Researcher: What surface does this nanobody cover on SufE, an Fe-S metabolism protein from Shewanella?

Modeller: A mostly helical patch with some loop residues, where acidic side chains lie beside aliphatic and aromatic ones. Every structure and binding outcome here is computed, and none is measured.

Researcher: The target sequence is MTDALPILPAAQFSAFYQQQDKLLSARDKLAQASNWQDKYRLLMQLGKLLPILEDSLKTEHARVDGCESAAWLYHCEIDGQHFYLADSEARIVKGLIVLLLAETNGKSSAEIAAFMPEQYFAELGLAGQLSPSRSNGLFALASKLQLLAL

The starting nanobody is QVQLVESGGGLVQPGGSLRLSCAASGFTFKFYSMAWFRQAPGKEREGVSWLTAYSGITTYVDSVKDRFTISRHNANNTVYLQMNMLKPEDTAIYYCAATRSLIGIGSEARYAYWGQGTQVTVSS

Predicted starting complex, target first:
Amino acid sequence: MTDALPILPAAQFSAFYQQQDKLLSARDKLAQASNWQDKYRLLMQLGKLLPILEDSLKTEHARVDGCESAAWLYHCEIDGQHFYLADSEARIVKGLIVLLLAETNGKSSAEIAAFMPEQYFAELGLAGQLSPSRSNGLFALASKLQLLAL
Amino acid sequence: QVQLVESGGGLVQPGGSLRLSCAASGFTFKFYSMAWFRQAPGKEREGVSWLTAYSGITTYVDSVKDRFTISRHNANNTVYLQMNMLKPEDTAIYYCAATRSLIGIGSEARYAYWGQGTQVTVSS
Repeated sequence: MTDALPILPAAQFSAFYQQQDKLLSARDKLAQASNWQDKYRLLMQLGKLLPILEDSLKTEHARVDGCESAAWLYHCEIDGQHFYLADSEARIVKGLIVLLLAETNGKSSAEIAAFMPEQYFAELGLAGQLSPSRSNGLFALASKLQLLAL
Repeated sequence: QVQLVESGGGLVQPGGSLRLSCAASGFTFKFYSMAWFRQAPGKEREGVSWLTAYSGITTYVDSVKDRFTISRHNANNTVYLQMNMLKPEDTAIYYCAATRSLIGIGSEARYAYWGQGTQVTVSS
């Protein structure tokens, strides 16, 4: 039996996007932290801003290939703009997802296609701080975001 | 209440220099990436230079590389464009713009806040 991708209502994506200012404020605090230990702590706290997906939504179709820890990603397009919801079993991955969504939610197809995650995380002062496993998972998530916006 | 106010434009001879300033108010300046755009007569507005919010990475359109320098002073809420070795083709209205985006800031569509512009005329 193949798992079908459940359809999430647009209202759930819109409800999360209403938190955008909160996500951006938390990102600002992380960007201004002066050392890795503080950034790591803030990154873990960022993960709490990500809504928990119901277990029924944690399907193989929604799963992001290339993440060592399980992660799931859903997408919706509203009026030419792209919106995402996601979850993961790892707290640090939830924080990385929040950072990705803060820059990608509400963006056009062209903006998503031009998104460069390595440059983005360098701008946040995270370049070279993540383990190879975390970095590979992050880039897999970003590639999936871009694929879904095609 | 958001304002971006450009100043420092004027008439200058080819080979001359000008320094544009853009004073920002009504938002938390240090969280924004900043850019200069310009619009020459009869042309579409084009990006000139971009400066990221946190790491301060600068990018320039090829036609102004090594002649223009973008910088910012967060304590004064001001972004600058130093323009050296000016050419007649630099004649345009220059606009300051601000975005919350941290990357891909070359796209005009990302900019939520715009100034009114300042005229730069390079003529003998």

Numbering runs sequentially along each chain, without an antibody scheme, and mutations always refer to the binder. How does R100->W + L102->R affect affinity?

Modeller: Predicted affinity drops sharply. In CDR3, R100 forms a salt bridge with target D28, while L102 rests against target R27, Y120, E123 and L124. Tryptophan gives up the charge pairing, and arginine brings charge to a partly hydrophobic site. Either could hurt, but the variant has no reliable pose to inspect.

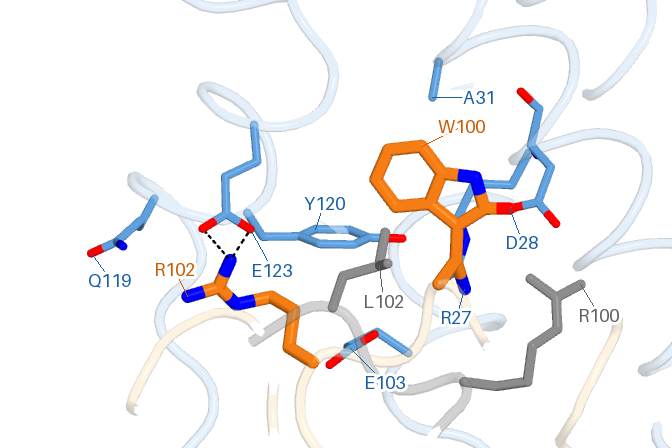
R100->W + L102->R near target R27, D28, E103, Y120 and E123, with old side chains gray, new ones orange and target residues blue. Only one of the repeated predictions is pictured each time, with dashes for its possible hydrogen bonds; the text counts only contacts that most of the models share.

Researcher: Is binding impaired by T52->V + I103->Y?

Modeller: Yes, predicted binding is badly impaired. T52 in CDR2 hydrogen-bonds to target E123, which valine's side chain cannot do. I103 in CDR3 nestles against target E103, F115, Q119 and Y120, where tyrosine may be too large. With the placement uncertain, both explanations are inferences.

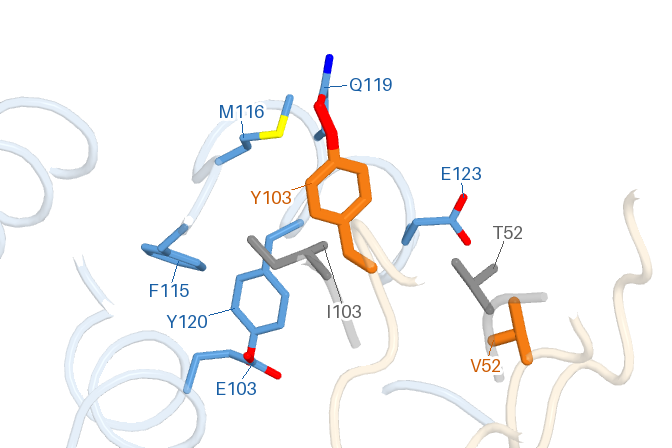
T52->V + I103->Y near target E103, F115, Q119, Y120 and E123.

Researcher: Does K30->N + S55->N make a stronger binder, a weaker one, or no change?

Modeller: A much weaker binder is predicted, with no dependable pose. K30 in CDR1 hydrogen-bonds to target Q32, and S55 in CDR2 holds target E123 through backbone and side chain. Asparagine can also donate hydrogen bonds, but its reach may suit neither site.

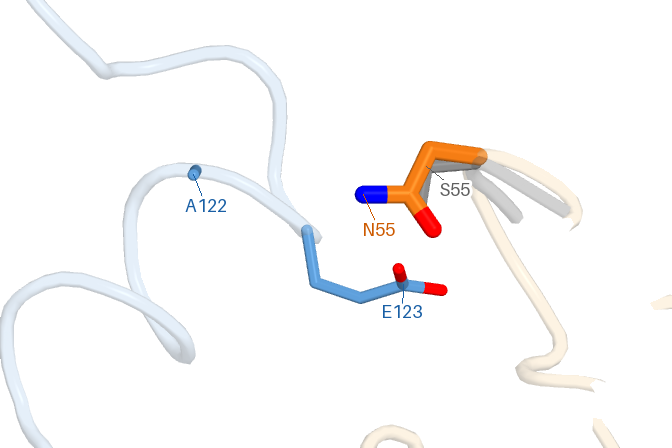
S55->N beside target A122 and E123, with the variant laid onto the earlier design's pose.

Researcher: Characterise the outcome of F31->W + R100->Y.

Modeller: Severely impaired binding is expected. F31 in CDR1 lies against target D28 and Q32, and R100 pairs with that same aspartate. A larger ring could crowd the helix, and tyrosine removes the positive charge, though the complex is too uncertain to tell which matters.

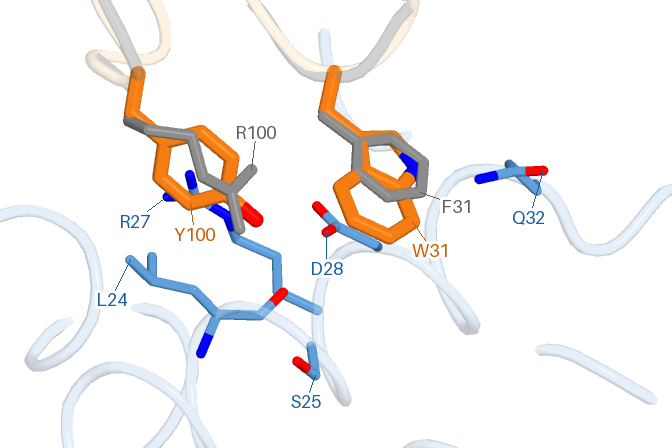
F31->W + R100->Y near target L24, R27, D28 and Q32, laid onto the earlier design's pose.

Researcher: Evaluate the effect of F31->M + S101->A.

Modeller: Computed affinity decreases, and no convincing pose emerges. Methionine replaces the flat ring over target D28 and Q32 with a flexible chain, which may pack less well. S101 in CDR3 only grazes target E103 and K107, although its hydroxyl could help shape the loop.

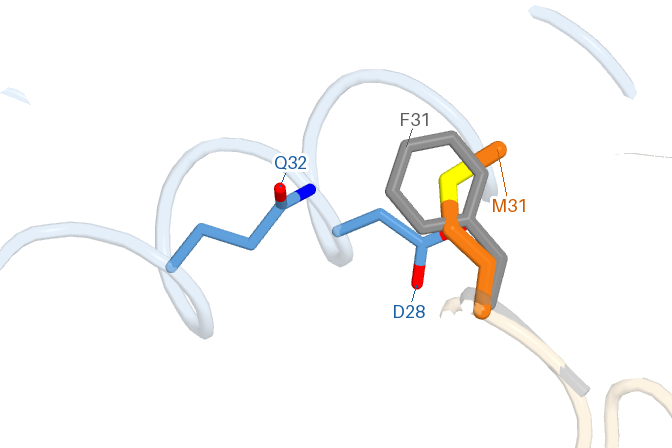
F31->M beside target D28 and Q32.

Researcher: Does Y54->F + R110->F impair binding?

Modeller: No, predicted binding is about the same. In CDR2, F54 lacks the tyrosine's hydrogen bond to target D28, but packs against D28, A31 and Q32 and keeps the backbone bond to E123. In CDR3, F110 trades a salt bridge and hydrogen bond with target E111 for packing on E111 and A114. Binder K30 also loses its bond to target Q32. New packing may offset the polar losses. The starting design remains the running best.

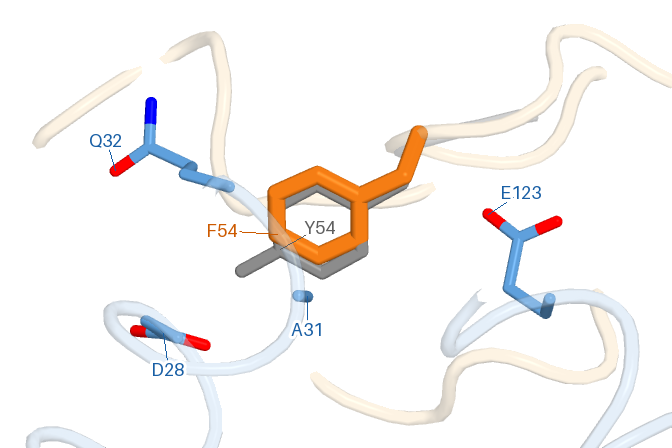
Y54->F among target D28, A31, Q32 and E123.

Researcher: Where does K30->L + R100->H fall: stronger, weaker or unchanged?

Modeller: Far weaker, by prediction, and without a settled placement. Leucine cannot replace the lysine's hydrogen bond to target Q32. Histidine is shorter than arginine and mostly neutral, so it is probably a poor partner for target D28.

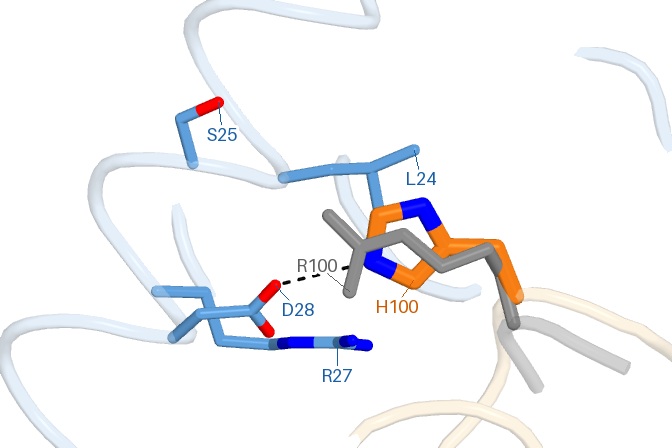
R100->H beside target L24, S25, R27 and D28.

Researcher: How would you characterise R100->W + I103->R?

Modeller: Modelled binding is heavily impaired. The salt bridge to target D28 is again forfeited, and a long, charged side chain replaces isoleucine against target F115 and Y120. Nearby acidic residues evidently offer no rescue, though no trustworthy pose shows why.

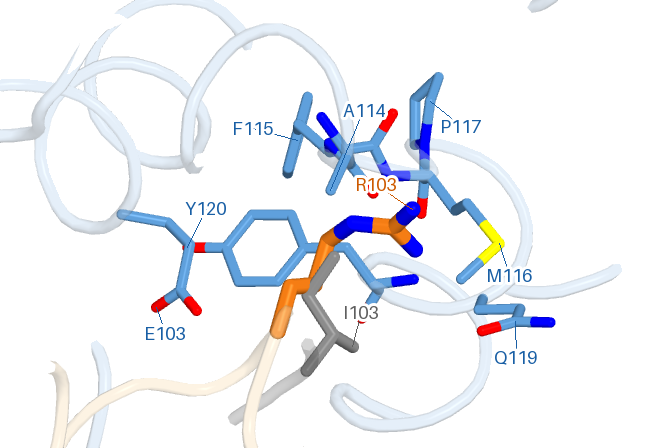
I103->R near target E103, F115, Q119 and Y120, laid onto the earlier design's pose.

Researcher: What does K30->S + S55->N do to affinity?

Modeller: Predicted affinity falls steeply, and the binder's position is unclear. Serine is probably too short to reach target Q32, and asparagine may disturb the close fit of S55 against target E123. Both variants with N55 fare badly, but both also replace K30, so the cause stays open.

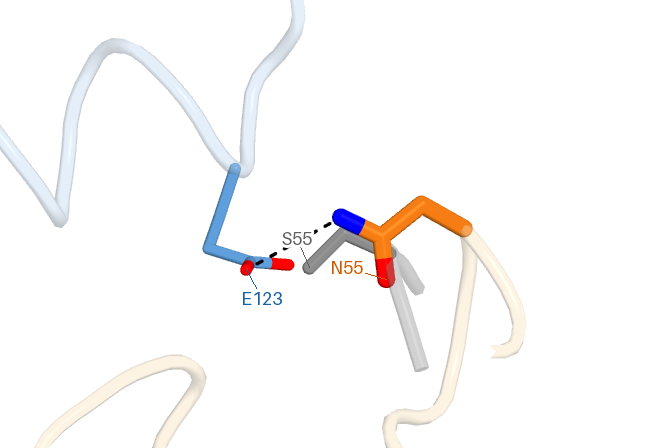
S55->N beside target E123.

Researcher: Is binding impaired by T52->I + L102->P?

Modeller: Yes, greatly, in the prediction. Isoleucine, like valine, lacks the hydroxyl that T52 offers target E123. L102 makes a backbone hydrogen bond to target E103, and proline has no amide hydrogen to donate, besides constraining the loop. No credible pose is available to check either idea.

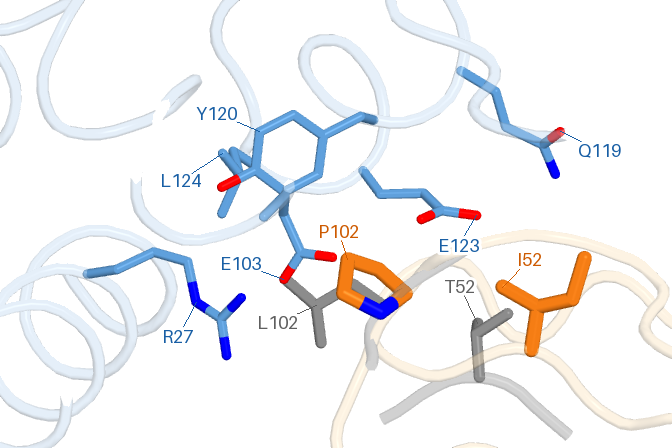
T52->I + L102->P near target R27, E103, Y120, E123 and L124.

Researcher: Sort I57->S + G106->K: stronger, weaker or no change?

Modeller: A stronger binder is predicted, and it becomes the running best. Neither original residue touches the target consistently. Now S57 in CDR2 brushes target E123, while K106 in CDR3 makes no lasting contact. Binder Y54 gains packing on target D28 and L124, though K30 loses its bond to target Q32 and S55 its packing on E123. The benefit may be indirect, through how the loops settle, and cannot be assigned to either mutation.

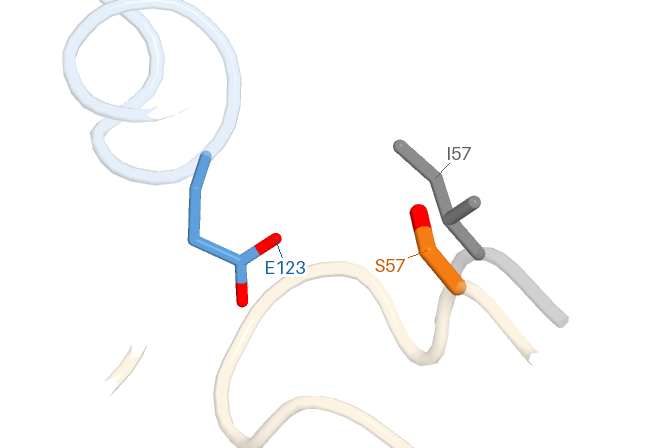
I57->S beside target E123.

Researcher: On that new running best, characterise S57->I + I103->V.

Modeller: Predicted binding is impaired. V103 keeps the isoleucine's backbone bond to target E103 and all its packing partners, and binder L102 regains target L124. However, I57 loses the light touch on target E123, and binder Y54 gives up packing on target D28 and L124. That suggests serine helps seat CDR2, without proving it. The running best keeps S57 and K106.

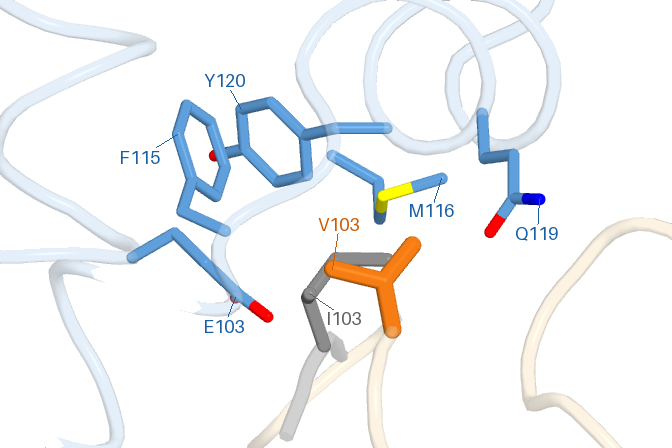
I103->V against target E103, F115, M116, Q119 and Y120.

Researcher: Evaluate F31->H + R100->T.

Modeller: Expected affinity decreases greatly, with no reliable docked arrangement. Histidine puts a smaller, more polar ring over target D28 and Q32. Threonine has neither the charge to pair with D28 nor, probably, the length to lie along target L24.

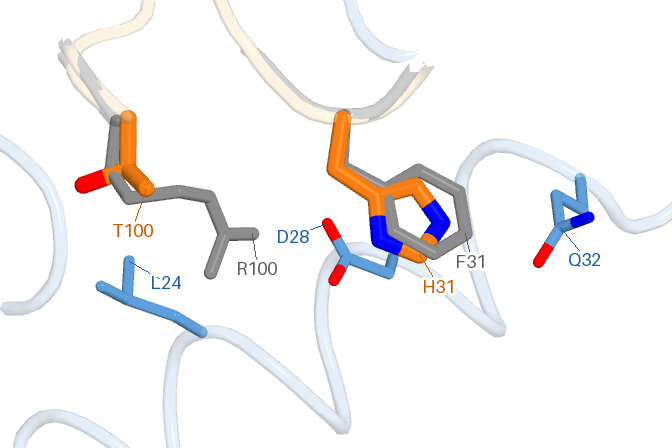
F31->H + R100->T near target L24, D28 and Q32, laid onto the earlier design's pose.

Researcher: Does binding suffer with F31->R + S57->E?

Modeller: Yes, predicted binding suffers badly. Arginine might in principle pair with target D28, but it sacrifices the phenyl ring's packing and sits near binder R100. Glutamate at 57 brings negative charge toward target E123. Repulsion is plausible, though the pose is too doubtful to confirm it.

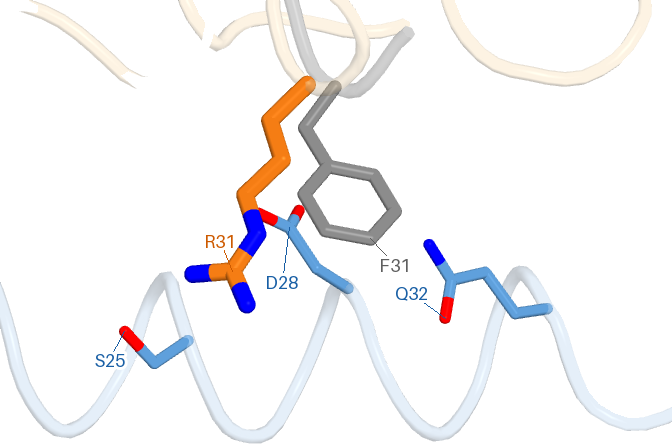
F31->R beside target S25, D28 and Q32.

Researcher: Is S57->D + L102->V stronger, weaker or unchanged?

Modeller: Much weaker, as modelled, with the binder's placement unresolved. Aspartate again sets an acid near target E123. Valine stays hydrophobic, but may be too short to span target R27, Y120 and E123 as leucine does.

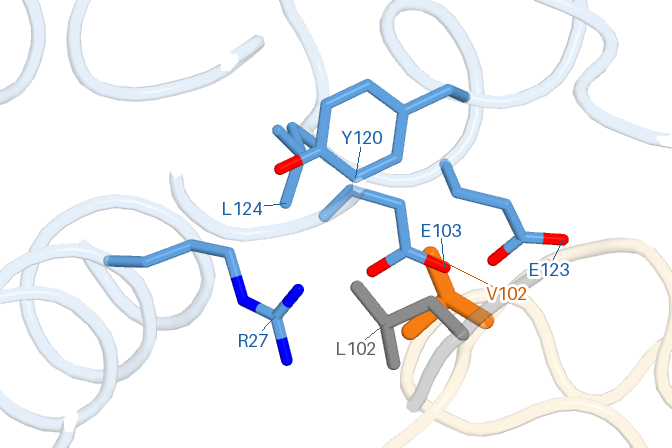
L102->V among target R27, E103, Y120, E123 and L124.

Researcher: Characterise the outcome of I103->V + K106->G.

Modeller: Predicted binding improves, making this the running best, with S57 retained. V103 preserves the backbone bond to target E103 and the packing on E103, F115, Q119 and Y120. Position 106 stays clear of the target as either residue. Binder Y54 adds packing on target R27, and L102 on target L124. A smaller side chain or a more flexible loop may let CDR3 settle better. V103 also appears in the weaker variant with I57 and K106, so its value cannot be separated from its companions.

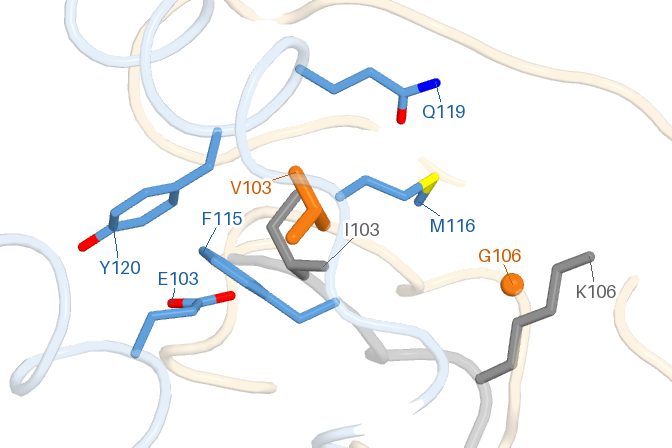
I103->V + K106->G, with target E103, F115, M116, Q119 and Y120.

Researcher: How does affinity respond to F31->V + Y54->V?

Modeller: Computed affinity falls a long way. F31 covers target D28 and Q32, whereas V31 only skims D28. Y54 hydrogen-bonds to target R27, D28 and E123 and packs across both helices, while V54 retains just A31. The losses spread to CDR3: R100 loses a bond to the target L24 backbone, L102 its packing on target L124, and V103 its bond to target E103. The rings appear to support the wider interface.

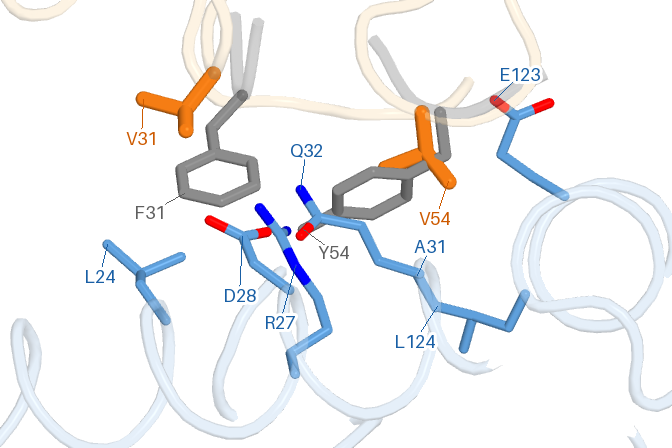
F31->V + Y54->V among target R27, D28, A31, Q32, E123 and L124.

Researcher: Is binding impaired by K30->S + A53->N?

Modeller: Yes, a large loss is predicted. K30 by now only brushes target Q32, and serine loses that touch. In CDR2, N53 grazes target E123 much as alanine does. Binder Y54 gains packing on target Q32 but loses its hydrogen bond and packing with R27, and binder F31 comes off Q32. Asparagine may nudge the neighbouring tyrosine, but the mutated residues' own contacts do not explain so large a drop.

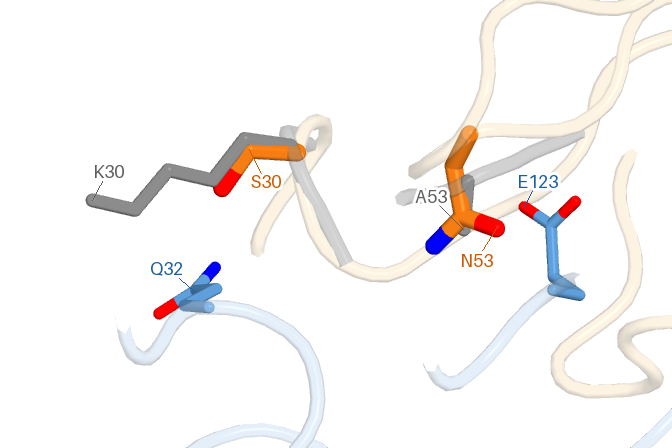
K30->S + A53->N near target Q32 and E123.

Researcher: Which design is best overall?

Modeller: The one carrying I57->S + I103->V, with position 106 back to glycine. It is predicted to bind far better than the start, with a confidently modelled interface. Its sequence is QVQLVESGGGLVQPGGSLRLSCAASGFTFKFYSMAWFRQAPGKEREGVSWLTAYSGSTTYVDSVKDRFTISRHNANNTVYLQMNMLKPEDTAIYYCAATRSLVGIGSEARYAYWGQGTQVTVSS

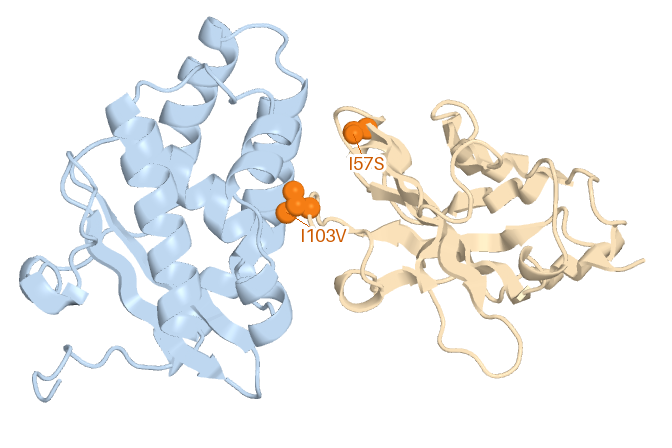
The whole final complex, with the target pale blue, the binder pale orange and the side chains that differ from the start as orange spheres.

Researcher: What does this target want from a binder?

Modeller: The predictions favor aromatic rings at binder positions 31 and 54: phenylalanine over target D28 and Q32, and tyrosine bridging R27 and D28 to E123 and L124. They favor small hydroxyl residues around target E123, with T52 and S55 hydrogen-bonding and S57 nearby. In CDR3, they favor arginine at 100 for target D28, leucine at 102 and a compact aliphatic residue, here valine, at 103, with both backbones bonding to target E103. There seems to be some latitude at 110 and in the Y54 hydroxyl, since phenylalanines at both sites together leave predicted binding similar.

They disfavor replacing R100 or F31, shrinking 54 to valine, putting acids at 57, removing the hydroxyl at 52, enlarging 53, 55 or 103, and placing charge, proline or a shorter side chain at 102. Variants replacing K30 also fare poorly, despite its slight contact. Because every mutation comes paired with another, these preferences remain inferences about individual positions.